# Antibody Fv design against a Flavobacteriaceae YdhG-like domain-containing protein

Target sequence: MEHETITNPLYIDVALRRMIKKHLPHLQIRKDDSSGFEAAGTIPTQQGKQKVDGFYFASTVPKPNDCRLYFFPIYTDPSLFENLDPVLRKCLKGKSCFHIKKMDDSLKSSIEAMIDKGISLYKEKGLLTS

Starting Fv (heavy chain H: and light chain L:, each numbered sequentially; unprefixed residues are the target's): VH: QVQLQQSGAELMKPGASVKISCKATGYTTSMVLTEWVKQRPGHGLEWIGEILPSWGVTNYNEKFKGKATFTADTSSNTAYMQLSSLTSEDSAVYYCARSDVFEDGRMIYWGQGTSVTVSS VL: DIKMTQSPSSMYASLGERVTITCKASQDKDNILSWFQQKPGKSPKTLIYRTGNLADGVPSRFSGSGSGQDYSLTISSLEYEDMGIYYCLQNRITTETFGSGTKLEIK

All structures here were modeled, and every statement about binding is a prediction drawn from them, not a measurement.

## CDR-L3 and CDR-H1

The first mutant carried L:I93L, in CDR-L3, where the isoleucine rested against the target's helical P78. It ranked level with the starting design, which remained the current lead. The leucine kept P78, reached L92 and formed a backbone hydrogen bond to K95, with no net predicted gain.

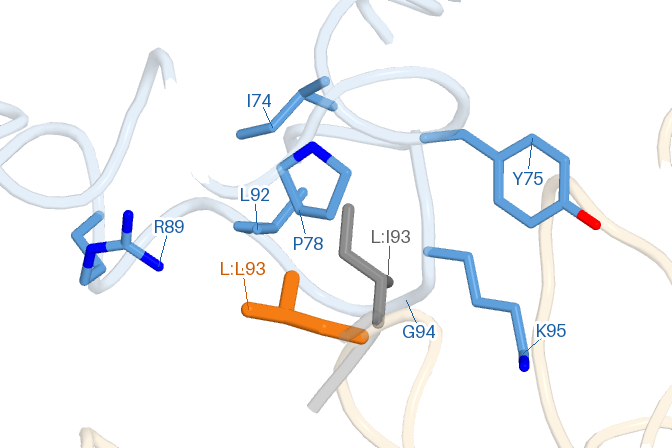
L:I93L near P78, L92 and K95, with the old side chain in gray, the new one in orange and target residues in blue. Here and below, any dashes link polar atoms that lie close in one sampled model; some don't hold up in repeat predictions, and the text doesn't count them.

H:L33Y and L:I93M were tested together. The CDR-H1 leucine lay against Y75 and K95, and the isoleucine against P78. This mutant ranked lower and could not be placed reliably on the target. Tyrosine may have been too bulky, but the methionine's effect could not be separated.

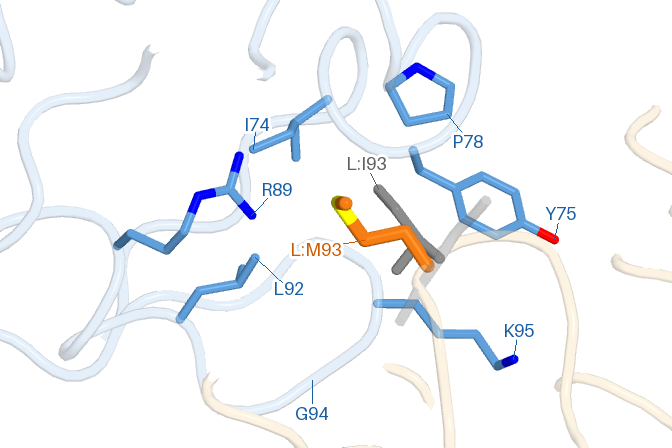
L:I93M near P78, L92 and K95.

L:I32V shortened a CDR-L1 residue that grazed L92, while L:T94L enlarged a CDR-L3 residue touching P78. The pair was predicted to destabilize the complex. No dependable pose emerged to show which mutation was responsible.

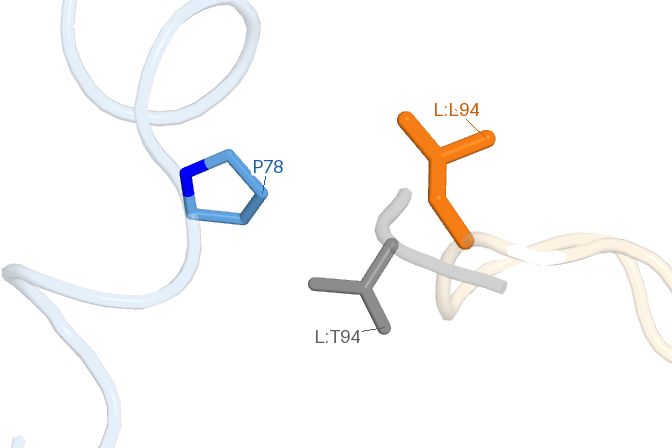
L:T94L beside P78.

H:L33F, on its own, replaced the leucine that met Y75 and K95. The mutant fell below the current lead, with an uncertain binding mode. Both aromatic replacements had now accompanied a drop, suggesting that this space suited leucine better than a rigid ring.

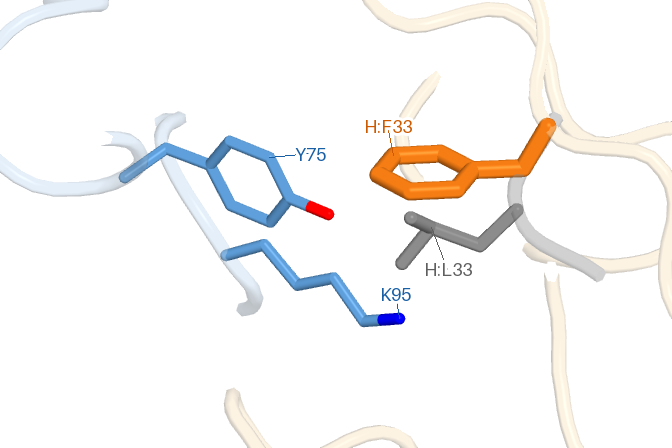
H:L33F beside Y75 and K95.

## The heavy-chain loops and the surface around K95

The next mutant combined H:G56L in CDR-H2 with H:V101Q in CDR-H3. The glycine had only brushed Q47 and G48, and the valine K95 and S96. It ranked higher and became the current lead. H:L56 packed against G48 and K49, and H:Q101 made a backbone-to-backbone hydrogen bond with K95. Nearby, H:F102 traded Y56 for Y75, while H:E103 gained Y70 and a backbone bond to G94. Extra nonpolar contact and closer backbone pairing could each have contributed.

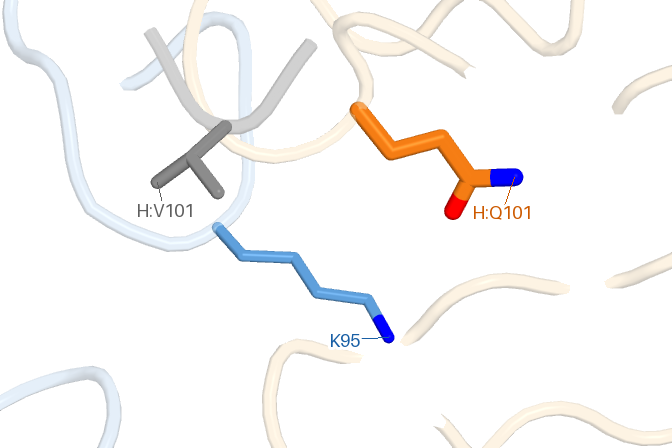
H:V101Q at K95, with the old binder laid onto the new pose.

H:E50G was paired with H:G105Y. The CDR-H2 glutamate formed a salt bridge with K95 and a hydrogen bond to Y75, and the CDR-H3 glycine bonded to the K93 backbone. The ranking dropped steeply, and no trustworthy pose was found. Removing a countercharge for K95 was a plausible cause, although it was not tested alone.

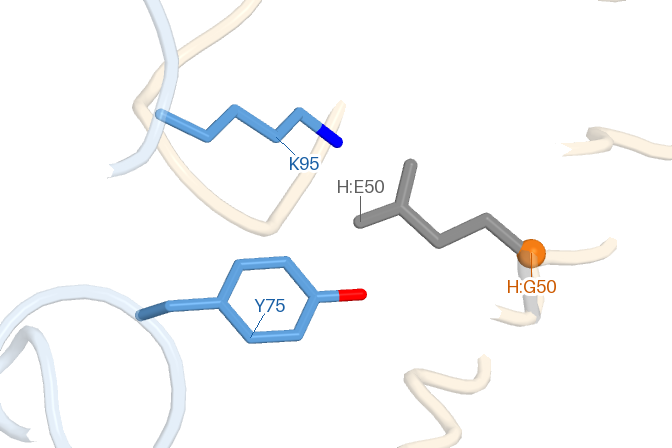
H:E50G near Y75 and K95, laid onto the earlier design's pose.

H:F102W, L:D30Q, L:I93L and L:E96D came as a set. H:F102 packed against F72, Y75 and S96, with backbone bonds along K95 to C97, and L:I93 touched I74 and P78. L:D30 and L:E96 formed salt bridges with R89 and K95, respectively. The set was predicted to destabilize the complex severely and left the pose unresolved. Tryptophan may have crowded the aromatic patch, or the shorter aspartate may have fallen short of K95.

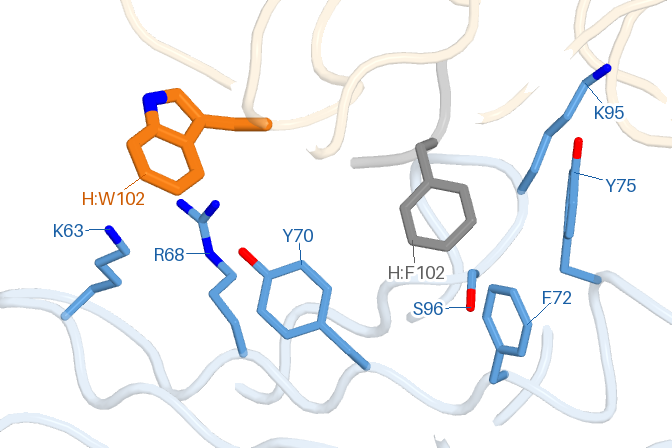
H:F102W near F72, Y75 and S96, laid onto the earlier design's pose.

Another mutant joined H:S54G, H:L56I, H:D104Y and L:T94Y. H:L56 lay on G48 and K49, whereas H:S54 only skimmed Q50 and H:D104 skimmed K93, G94 and H99. L:T94 had no persistent contact in the current lead. This mutant ranked far lower, without a credible pose. The new tyrosines might have lacked room, but the contacts offered no clear explanation.

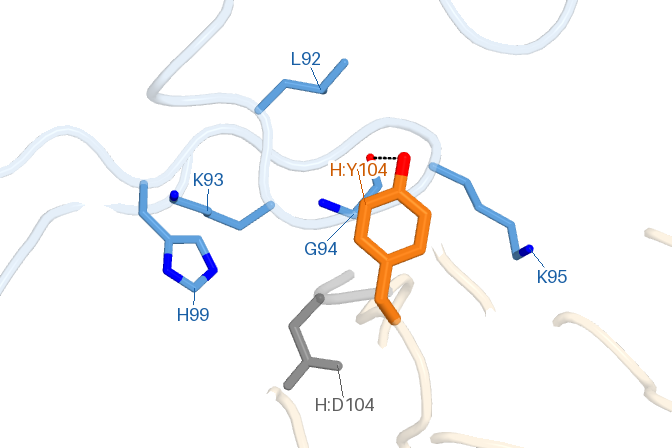
H:D104Y near K93, G94 and H99.

H:E35P, H:E103G, L:D30P and L:I93V followed. H:E35 was by now only marginally in touch with K95, while H:E103 packed against Y70 and C97 and hydrogen-bonded to Y70, G94 and H99. L:D30 paired with R89, and L:I93 met I74 and P78. A large predicted destabilization resulted, and the Fv could not be positioned with confidence. Acidic groups had been stripped from a basic surface, and the prolines may also have distorted the backbone.

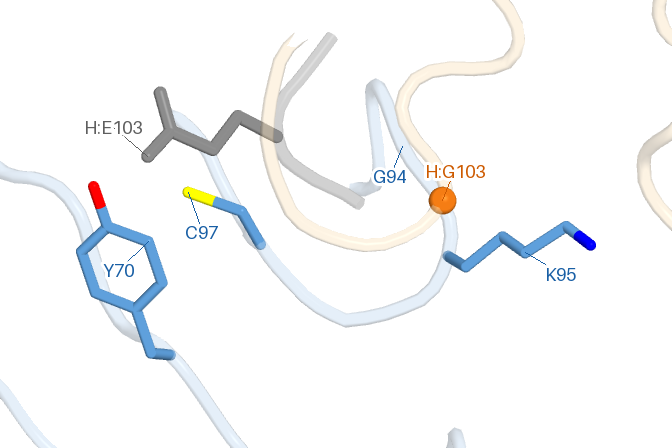
H:E103G near Y70, G94 and C97, laid onto the earlier design's pose.

## CDR-H2 and CDR-H3 at the aromatic patch and K93

H:W55F changed only the CDR-H2 tryptophan that lay against Q47, V52 and Y56. The mutant ranked far higher and took over as the current lead. Phenylalanine kept Q47 and Y56 and exchanged V52 for F72. The smaller ring probably nested better among the target's aromatics.

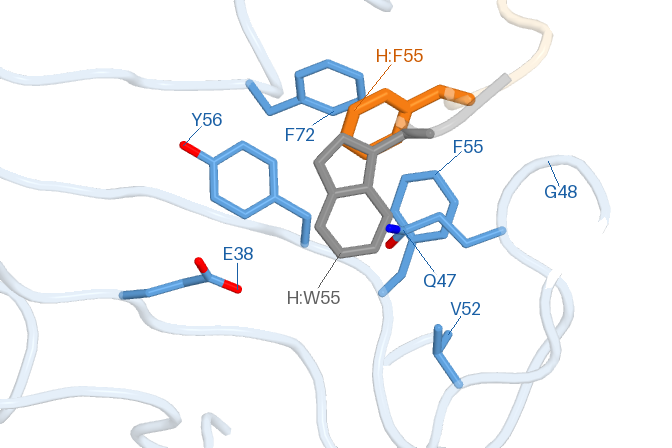
H:W55F among Q47, V52, Y56 and F72.

H:G105D put an acid in place of the glycine bonded to the K93 backbone. It was predicted to destabilize the complex greatly. The aspartate found no lasting partner, H:Q101 lost its backbone bond to K95, and H:F102 left F72 and Y75 for Y70. Despite the nearby lysines, the acid seemed to unseat CDR-H3.

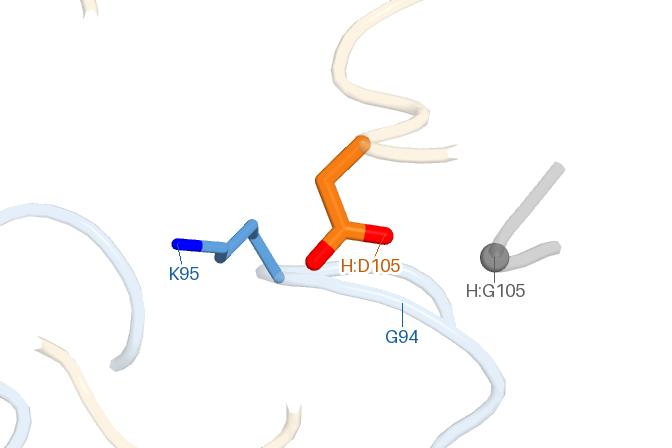
H:G105D near G94 and K95, with the old binder laid onto the new pose.

## The light chain near R89

L:R92Y was combined with H:M31G, H:V32D and H:G105Y. The CDR-L3 arginine sat close to the like-charged R89, H:G105 bonded to K93, and neither CDR-H1 residue held a steady contact. The combination ranked lower. L:Y92 packed against R89 and L:T94 gained Y75, but none of the new heavy-chain residues engaged the target. The lost K93 bond or an altered CDR-H1 may have outweighed any relief of repulsion.

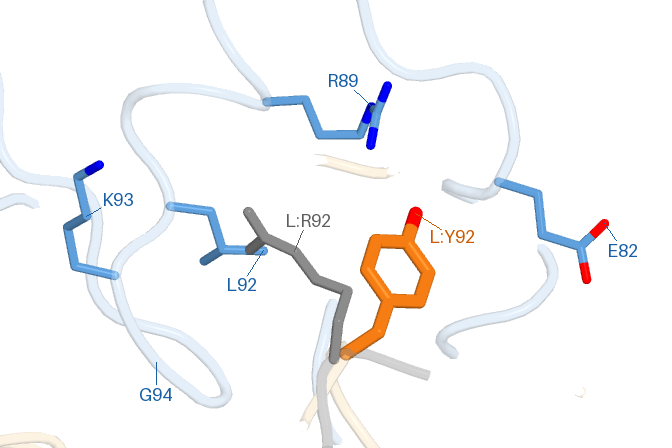
L:R92Y near E82 and R89.

L:R92Y appeared again with H:V57I, L:D30Y and L:I93L. In the current lead, L:R92 and L:D30 both faced R89, H:V57 touched Y75, and L:I93 had no stable contact. This mutant was predicted to stabilize the complex and became the current lead. H:I57 spanned F72 and Y75, L:Y30 lay against R89, and L:L93 met P78 and E82, while L:Y92 only grazed E82 and R89. L:I32, L:N91 and L:T94 picked up G94, K95 and Y75, respectively, although H:F102 lost backbone bonds to K95 and S96. Broader packing and less charge repulsion were likely reasons, with no single mutation isolated.

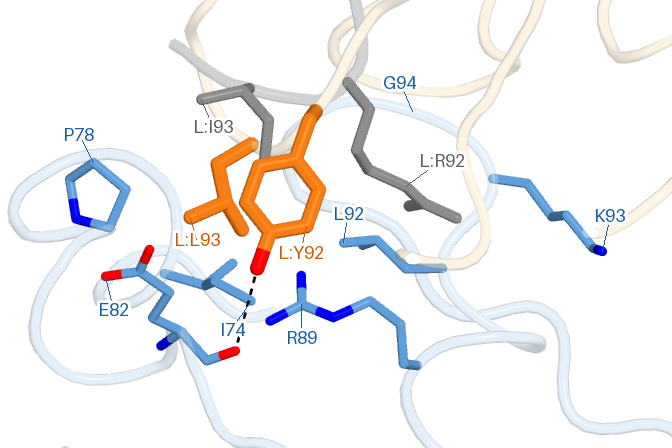
L:I93L and L:R92Y near P78, E82 and R89.

## The target loops at G48 and G94

H:F55T, H:L56S, H:E103Q and L:I32H were introduced together. H:F55 contacted Q47, F55, Y56 and F72 on the target, and H:L56 covered G48 and K49. H:E103 lay against Y70, and L:I32 against K93 and G94. The mutant landed far below the current lead. Its pose shifted, and hydrogen bonds appeared from H:T55 to G48, H:Q103 to Y56 and S96, and L:H32 to L92. However, CDR-H2 lost packing with F55, Y56, K49 and, at H:L52, Y75, and H:Q101 lost its K95 backbone bond. The new polar contacts apparently did not compensate.

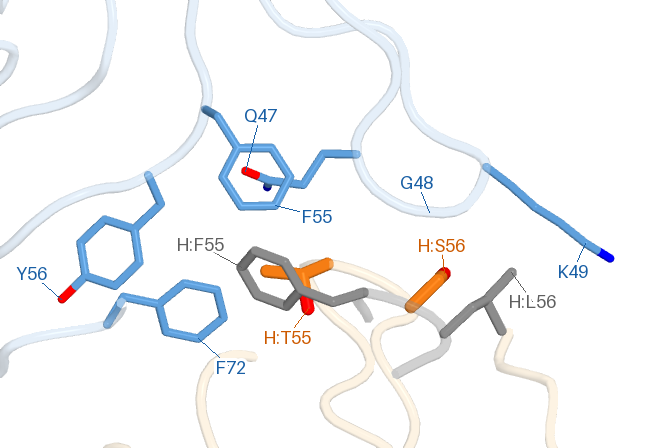
H:F55T and H:L56S near Q47, G48, K49, Y56 and F72.

H:T34I, H:L56G, H:G105Y and L:I32G made up a further mutant. H:T34 had no regular target contact, and H:L56 packed against G48 and K49. H:G105 lightly touched K93 and G94, where L:I32 also packed. The ranking was essentially unchanged, so the current lead stayed. H:I34 made no steady contact, both new glycines gave up their packing, and L:N91 lost K95. H:Y105, however, packed against and hydrogen-bonded to K93 and G94. It may have offset those losses by using space vacated by L:I32, which its earlier mutants had retained.

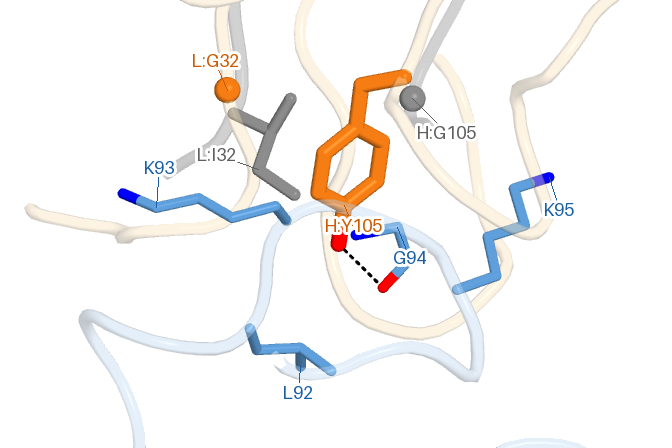
H:G105Y and L:I32G beside K93 and G94.

## The overall interface

The best design carried H:W55F, H:G56L, H:V57I, H:V101Q, L:D30Y, L:R92Y and L:I93L. It ranked far above the start, with a confidently modeled interface.

Final Fv: VH: QVQLQQSGAELMKPGASVKISCKATGYTTSMVLTEWVKQRPGHGLEWIGEILPSFLITNYNEKFKGKATFTADTSSNTAYMQLSSLTSEDSAVYYCARSDQFEDGRMIYWGQGTSVTVSS VL: DIKMTQSPSSMYASLGERVTITCKASQDKYNILSWFQQKPGKSPKTLIYRTGNLADGVPSRFSGSGSGQDYSLTISSLEYEDMGIYYCLQNYLTTETFGSGTKLEIK

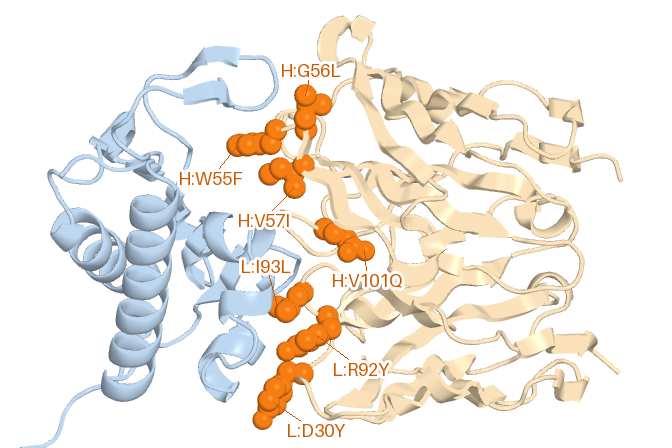
The final complex, with the target in pale blue, the binder in pale orange and side chains that differ from the start as orange spheres.

The predictions favored a binder that surrounded K95 with acids at H:E35, H:E50 and L:E96 and paired with its backbone through H:Q101. Mutants altering those acids ranked far lower, though always with other mutations present.

The aromatic surface of Y56, F72 and Y75 favored closely fitting hydrophobic side chains: H:L33, H:L52, H:F55, H:I57 and H:F102, with H:E103 against neighboring Y70. The clearest evidence was for phenylalanine over tryptophan at H:55 and leucine over phenylalanine at H:33. At the edges, the best design placed leucines against G48 and K49 (H:L56) and P78 (L:L93), and tyrosines near R89 (L:Y30 and L:Y92), although these gains came only in combinations.

The predictions argued against a ring at H:33 and aspartate at H:105 and, less directly, against prolines at H:35 and L:30 or small polar residues at both H:55 and H:56. Tyrosine at H:105 appeared tolerable only in the mutant that also trimmed L:32.